Antibody Fv variants against ribosomal protein L33

Target, 50S ribosomal protein L33 from Nitrosopumilales: MIIGNVDKDEKRKKFTLEIICSNCKAKVPGRMQTSEKYYGTTSFIKEVAYFKRNYLCGRCRDKKRIAKKRSPTKTTLDK

Starting Fv: VH: DVQLQESGPSLVKPSQTLSLTCSVTGDSITSDYWSWIRKFPGNRLEYMGYVSEEGSTYYNPSLKSRISITRDTSKNQYYLDLNSVTTEDTATYYCANDFNDYWGQGTLVTVSA VL: DIVLTQSPATLSVTPGNSVSLSCRASQSVFPLLHWYQQKSHESPRLLIKFAKTLDSGIPSRFSGSGSGTDFTLSINSVETEDFGMYFCQQLYNPPDTFGGGTKLEIK

The two are predicted to dock like this:
């Protein structure tokens, strides 16, 4: 998984995060990459914090997608 | 810029619900995450939970089922409800934003018979 | 939960001298660590965000260092207004946790 923008030929920095799904709390290994020049900047660290906070595993992303399909007409039922 | 102000009762009886309000000025509560943090006697700080920009919540497992964080976007306020309190819930309660750049001044809540 | 251990519990210092405060995490917290100052009857004041970044309006005599598990807050030439409590906070894994604090007091 990539944090920030990394150009095609730009040198990359690899790093590891512990990632916890924000919904089901499952722990997943996070093998991460970013550009070498972006790594360690304040913006990078803040972006990592937001990424970790908002992460949904594939299973929970699927549940959210399916739930949207089942409920898109909720407001029309109140008419 | 952004200002936060806690309000609510300073005294709550055991087994009751502690209810607090945080009033936010200088920004919309839909633009940030908003949290509750408490400080016990003896200088121990505990992160209680937050409400996100979209209204989703996170609660510290230590407070599981007892805590509720809600908001009213039209009043630009968010709320803490802590059920079934005991004397161990006596603390100064703070509201704060994302990454805790801004804090309210805190409100002491004493739980006593 | 990630445990943050602050040491020493109390630091006595004469104004003008420099000090270092330690915060150790029970596991890596990346640089997702904040430092706060709290004076009596006041709210916590953010000093250092993300281990090393000085918050706006904080005097340059404060600095932060470290990554992973070992973090240091340094105060170069302590001033009388610096006395009070200092806390670290990790934001890496929920729930966020705080250290037990270091009391900085006049010698």
């Amino acid at each position: 998984m990539i944090i920030g923008n990394v150009d095609k030929d730009e040198k990359r920095k690899k790093f590891t995060l512990e990632i916890i799904c924000s919904n089901c709390k499952a722990k997943v290994p996070g093998r991460m990459q970013t550009s070498e020049k972006y790594y360690g900047t304040t913006s990078f660290i803040k972006e990592v914090a937001y990424f970790k906070r908002n992460y949904l595993c594939g299973r929970c992303r699927d549940k959210k997608r399916i739930a949207k399909k089942r409920s898109p007409t909720k407001t029309t039922l109140d008419k | 810029d952004v200002q936060l102000q806690e309000s609510g009762p300073s005294l709550v009886k055991p087994s009751q619900t502690l209810s607090l309000t945080c009033s936010v000025t200088g920004d919309s509560i839909t633009s940030d995450y908003w949290s509750w943090i408490r400080k016990f006697p003896g200088n121990r700080l505990e992160y209680m939970g937050y409400v996100s920009e979209e209204g989703s919540t996170y609660y510290n497992p230590s407070l599981k089922s007892r805590i509720s964080i809600t908001r009213d976007t039209s009043k630009n306020q968010y709320y803490l409800d802590l059920n079934s309190v005991t004397t161990e819930d006596t603390a100064t309660y703070y509201c704060a934003n994302d990454f805790n750049d801004y804090w309210g001044q805190g409100t002491l809540v004493t739980v006593s018979a | 939960d990630i445990v943050l251990t602050q040491s020493p519990a109390t630091l006595s210092v004469t104004p003008g001298n420099s000090v270092s405060l330690s915060c150790r995490a029970s596991q890596s917290v990346f640089p997702l660590l904040h430092w706060y100052q709290q004076k009596s009857h006041e709210s916590p004041r953010l000093l250092i965000k993300f281990a090393k970044t000085l918050d706006s309006g904080i005097p340059s005599r404060f600095s932060g260092s470290g990554s992973g598990t070992d973090f240091t807050l340094s105060i170069n030439s302590v001033e009388t207004e610096d006395f009070g409590m200092y806390f670290c906070q990790q934001l890496y894994n929920p729930p966020d946790t705080f250290g037990g604090g270091t009391k900085l007091e006049i010698k």

Binder residues carry H: or L: for the heavy or light chain and are numbered sequentially along it; target residues have no prefix. All structures and binding outcomes were computed, and none was measured.

The site centred on a target helix running through Thr42 to Asn54. The light chain covered Ile45 and Ala49, a hydrophobic patch of Phe15, Leu17, Phe44 and Val48, and the charged Glu18 and Lys52. The heavy chain gathered around Tyr50 and Arg53. Each variant was made from the best design so far, called the parent sequence.

1. L:Phe50Pro + L:Thr53Arg replaced a CDR-L2 ring lying against Thr42, Ile45 and Lys46 and a threonine hydrogen-bonded to Thr42. The interface was predicted to become far weaker. No reliable pose emerged, so neither replacement could be singled out.

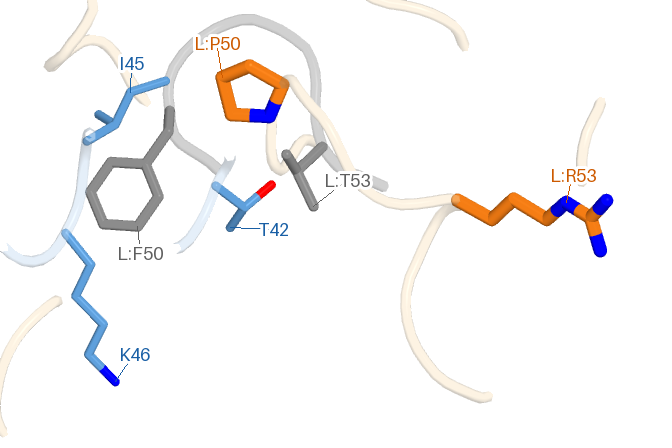
L:Phe50Pro + L:Thr53Arg overlaid on the parent pose, with old side chains gray, new ones orange and target Thr42, Ile45 and Lys46 blue. In every panel, a dashed line is a polar contact in that particular model; only those that persist from model to model count as bonds in the text.

2. L:Pro31Met changed a CDR-L1 residue touching Ile45. Relative to the parent sequence, predicted binding improved, and the replacement was kept. Methionine retained Ile45 and reached Tyr39, as L:Phe30 now did too. The longer side chain probably extended the hydrophobic contact surface.

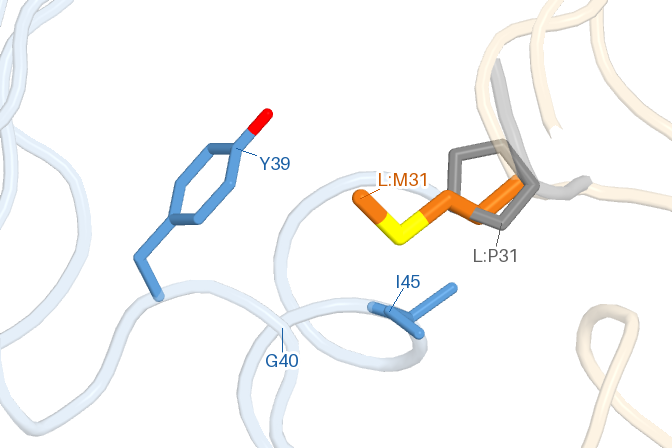
L:Pro31Met beside Tyr39, Gly40 and Ile45.

3. H:Tyr33Leu + L:Tyr92Trp replaced two tyrosines. The first rested on Arg53 and hydrogen-bonded to Asn54; the second lay against Glu18 and Lys52, hydrogen-bonding to both. The variant was modelled as binding far less strongly than the parent sequence. Its placement was uncertain, though losing the hydroxyls may have contributed.

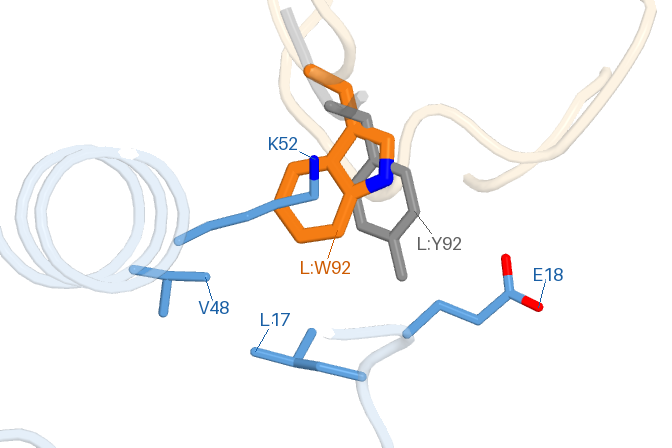
L:Tyr92Trp among Leu17, Glu18, Val48 and Lys52.

4. L:Asn93Glu put an acid where a CDR-L3 amide had hydrogen-bonded to Glu18 and Lys52. It was predicted to be highly detrimental to binding. The glutamate found no lasting partner and the pose moved, plausibly through repulsion from Glu18.

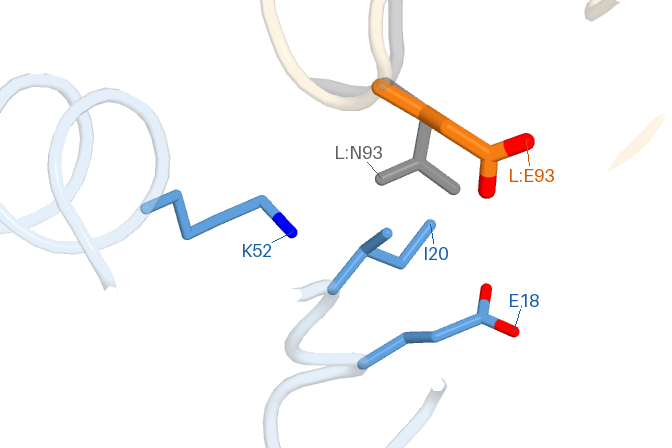
L:Asn93Glu near Glu18, Ile20 and Lys52.

5. H:Tyr33Arg + L:Leu32Val + L:Asn93His altered the respective partners of Arg53 and Asn54, Ile45 and Ala49, and Glu18 and Lys52. With these installed, the Fv was expected to be an inferior binder. Arginine kept the Asn54 bond but brought positive charge close to Arg53, valine lost Ile45, and histidine only grazed Glu18 and Ile20. Any of these could have outweighed a new salt bridge from L:Asp96 to Arg53.

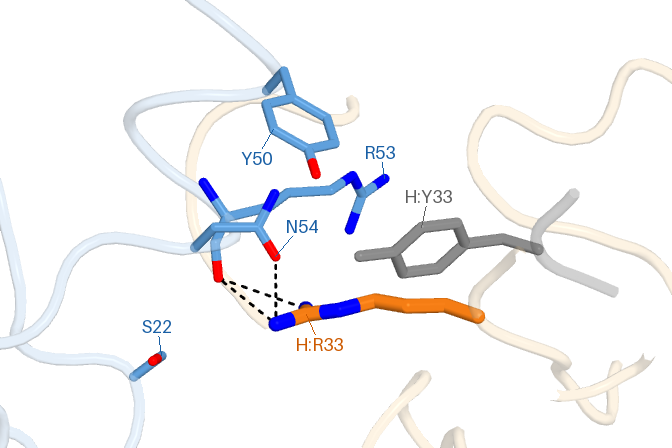
H:Tyr33Arg near Tyr50, Arg53 and Asn54.

6. H:Tyr33Asp + H:Asp98Glu + L:Tyr92Trp changed both tyrosines of variant 3 and a CDR-H3 aspartate that bonded to Tyr50 and paired with Arg53. The computed outcome was much looser binding. No dependable pose was available to explain it.

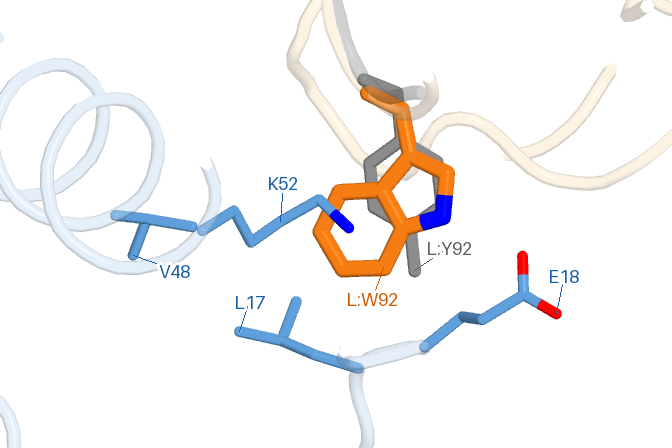
L:Tyr92Trp overlaid on the parent pose, near Glu18 and Lys52.

7. L:Leu33Phe + L:Phe50Trp + L:Asn93His changed a residue without stable target contact, the ring on Thr42, Ile45 and Lys46, and the amide bridging Glu18 and Lys52. The predicted interface became stronger, and all three entered the parent sequence. Tryptophan covered Ile45, Lys46 and Ala49, histidine lay against Glu18 and hydrogen-bonded to it, and L:Leu32 traded Ile45 for Lys52. The larger side chains may have fitted better, but their contributions were not separated.

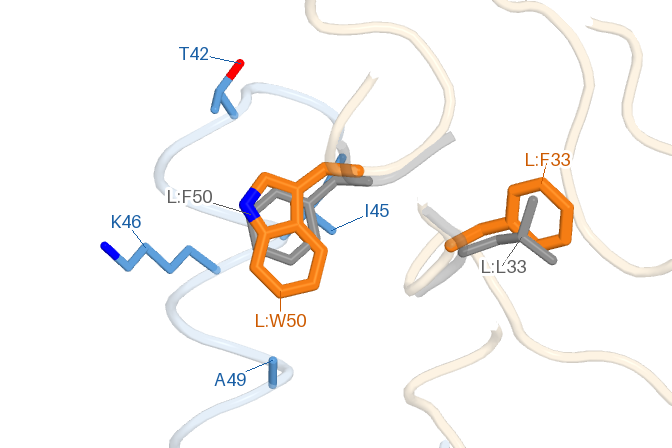
L:Phe50Trp + L:Leu33Phe with Thr42, Ile45, Lys46 and Ala49.

8. L:Tyr92Gln removed the ring that lay on Glu18 and Lys52 and bonded to the Glu18 backbone. Relative to the parent sequence, it was predicted to bind far worse. Glutamine touched only Lys52, and L:His93 no longer rested on Glu18, suggesting that tyrosine also supported its neighbour.

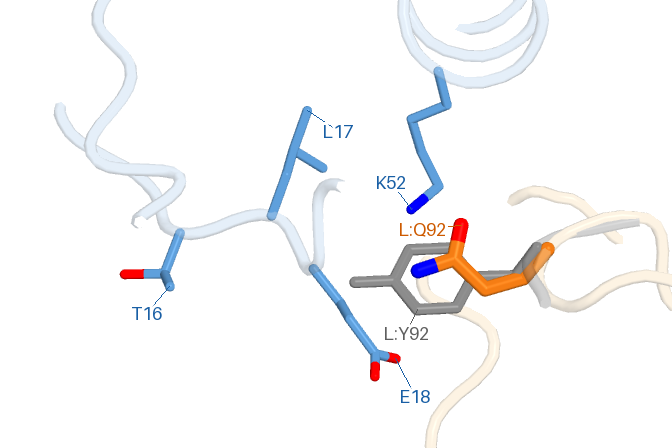
L:Tyr92Gln beside Leu17, Glu18 and Lys52.

9. L:Phe30Ile replaced the ring seated among Phe15, Leu17, Tyr39, Phe44 and Val48. In the model, the variant bound far less strongly. Isoleucine merely brushed Thr16 and Leu17, and L:Met31 lost Tyr39 and Gly40. Hydrophobicity without the ring's reach was apparently insufficient.

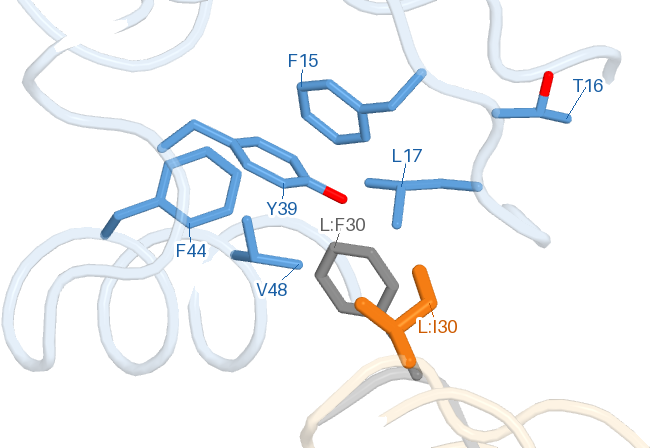
L:Phe30Ile among Phe15, Leu17, Tyr39, Phe44 and Val48.

10. H:Tyr33Glu + L:Leu32Thr changed the tyrosine at Arg53 and Asn54 and the leucine on Ala49 and Lys52. The pair was predicted to be strongly detrimental. Both the glutamate and L:Asp96 formed salt bridges with Arg53, while threonine scarcely reached Ile45 and Ala49. Charge pairing seemingly could not make up for lost packing.

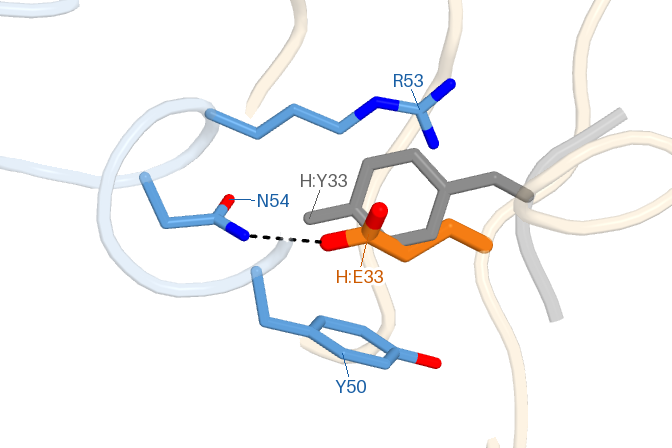
H:Tyr33Glu beside Tyr50, Arg53 and Asn54.

11. L:Leu32Gln changed only the leucine on Ala49 and Lys52. With it installed, the Fv was expected to be a far inferior binder. The complex could not be placed reliably; burying a polar amide against Ala49 may have been costly.

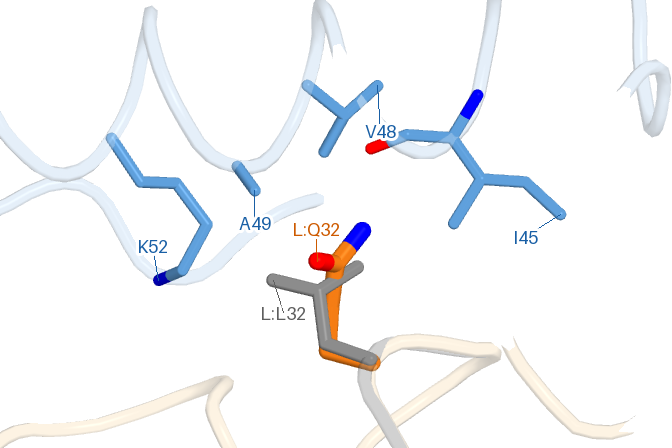
L:Leu32Gln overlaid on the parent pose, near Ile45, Ala49 and Lys52.

12. H:Asp98Pro + L:Trp50Phe removed a salt bridge to Arg53 and reverted the ring on Ile45, Lys46 and Ala49. Computed binding was about on par with the parent sequence, which was retained. Proline made no persistent contact, phenylalanine resumed its original contacts, and H:Asp32 and H:Tyr33 engaged Tyr50, perhaps compensating for the missing bridge.

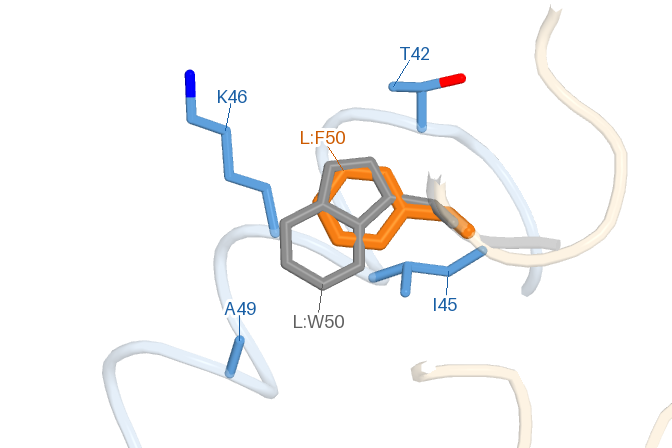
L:Trp50Phe with Thr42, Ile45, Lys46 and Ala49.

13. H:Phe99Met + H:Asp101Gly replaced a CDR-H3 ring on Ala49, Tyr50 and Arg53 and an aspartate with no regular target partner. The interface was predicted to strengthen, and both were carried forward. Methionine kept the same partners, glycine gained none, and H:Asp32 and H:Tyr33 engaged Tyr50. Those Tyr50 contacts had also appeared in variant 12, so they might be only part of the explanation.

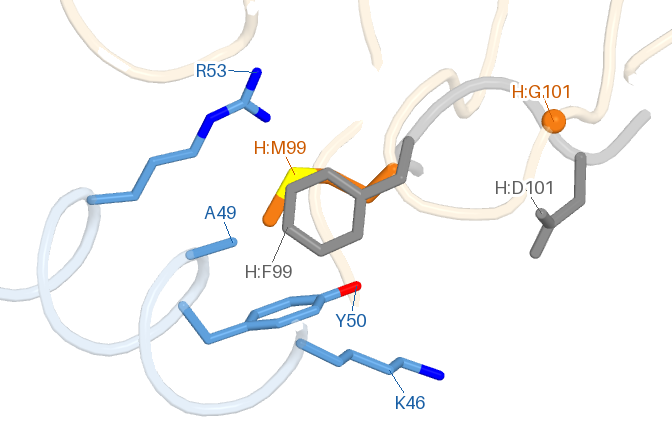
H:Phe99Met + H:Asp101Gly with Ala49, Tyr50 and Arg53.

14. L:Phe30Gly deleted the side chain filling the hydrophobic patch. Relative to the parent sequence, predicted binding was far worse. Glycine held no contact, the Fv shifted, L:Met31 lost Tyr39 and L:Pro94 lost Ile20. Together with variant 9, this suggested that the ring anchored the light chain.

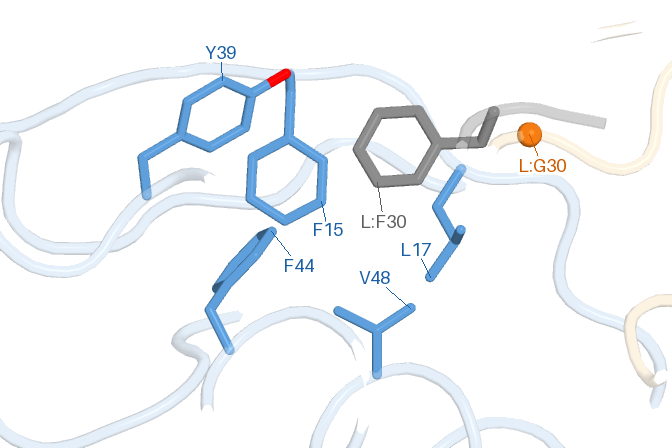
L:Phe30Gly among Phe15, Leu17, Tyr39, Phe44 and Val48.

15. H:Asp32Asn + L:Asp96Gly removed the acids engaging Tyr50 and Arg53, respectively. The variant was modelled as binding much less strongly. Asparagine still bonded to Tyr50, but the salt bridge vanished, the pose changed, and L:Phe30 left Phe15, Leu17 and Val48. The bridge may have helped orient the Fv, although its removal was not tested alone.

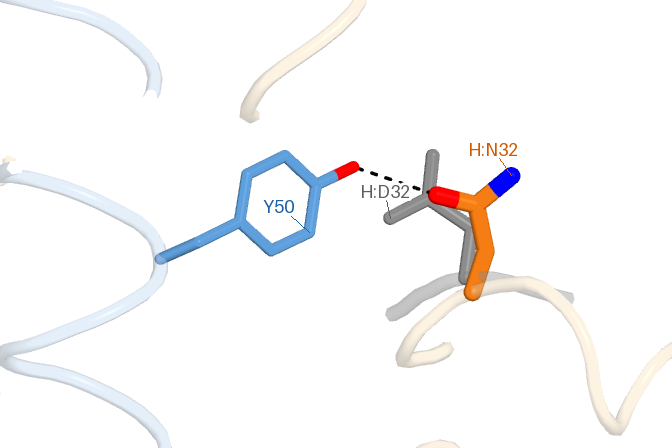
H:Asp32Asn beside Tyr50.

16. H:Tyr50Gly + L:Phe30Tyr + L:Tyr92Asp changed the rings on Arg53, in the hydrophobic patch, and against Glu18 and Lys52. The computed outcome was a far looser complex. Aspartate paired with Lys52, but in a displaced pose glycine lost Arg53, the new tyrosine only skimmed Phe44 and Ile45, and H:Tyr33 lost its hydrogen bonds. Disturbing several aromatic contacts probably cost more than the ion pair returned.

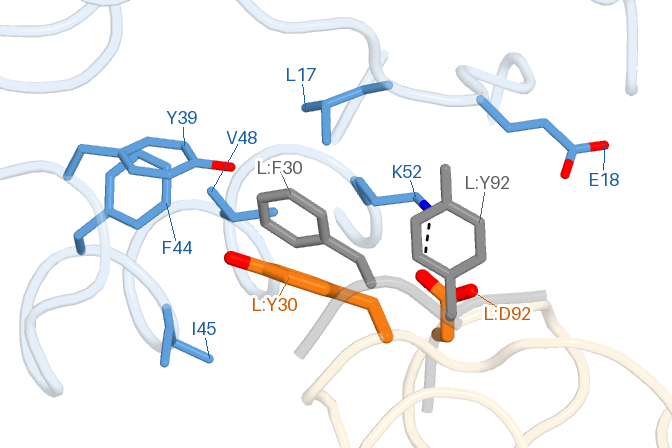
L:Phe30Tyr + L:Tyr92Asp near Glu18, Phe44, Ile45 and Lys52.

17. H:Tyr33Met replaced a tyrosine that touched Tyr50, Arg53 and Asn54 and hydrogen-bonded to Asn54 and the Arg53 backbone. With it installed, the Fv was expected to be a roughly equivalent binder, and the parent sequence stayed. Methionine kept Tyr50 and Arg53, while H:Tyr50 and H:Glu53 took over the hydrogen bonds, which probably explained the tolerance.

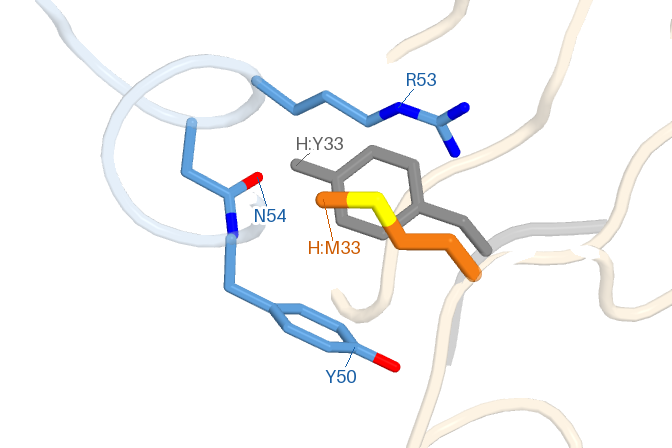
H:Tyr33Met beside Tyr50, Arg53 and Asn54.

The best design was variant 13, carrying H:Phe99Met + H:Asp101Gly + L:Pro31Met + L:Leu33Phe + L:Phe50Trp + L:Asn93His. Its interface was confidently modelled, and it was predicted to bind far better than the starting Fv.

Final Fv: VH: DVQLQESGPSLVKPSQTLSLTCSVTGDSITSDYWSWIRKFPGNRLEYMGYVSEEGSTYYNPSLKSRISITRDTSKNQYYLDLNSVTTEDTATYYCANDMNGYWGQGTLVTVSA VL: DIVLTQSPATLSVTPGNSVSLSCRASQSVFMLFHWYQQKSHESPRLLIKWAKTLDSGIPSRFSGSGSGTDFTLSINSVETEDFGMYFCQQLYHPPDTFGGGTKLEIK

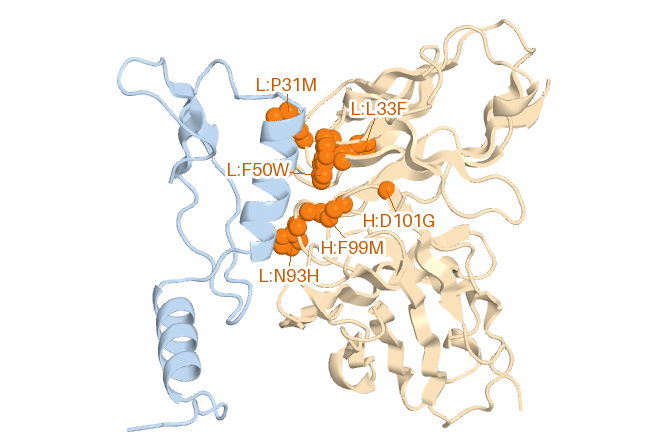
The final complex, with the target pale blue, the binder pale orange and side chains differing from the start as orange spheres.

Against this target, the predictions favored a hydrophobic CDR-L1: phenylalanine at L:30 in the patch, methionine at L:31 reaching Tyr39, and leucine at L:32 over Ala49. Around Glu18 and Lys52 they favored tyrosine at L:92 and a hydrogen-bonding histidine or asparagine at L:93, with an aromatic ring at L:50 covering Ile45 and Lys46.

Around Tyr50 and Arg53, the preferred design combined packing from H:Tyr33 and H:Met99, the latter introduced with H:Gly101, and acids at H:32, H:98 and L:96. Methionine was tolerated at H:33, as was losing H:Asp98 in one pair. The predictions argued against shrinking L:30, making L:32 polar, losing the tyrosine at L:92 or placing an acid at L:93, and new salt bridges did not rescue variants that gave up packing.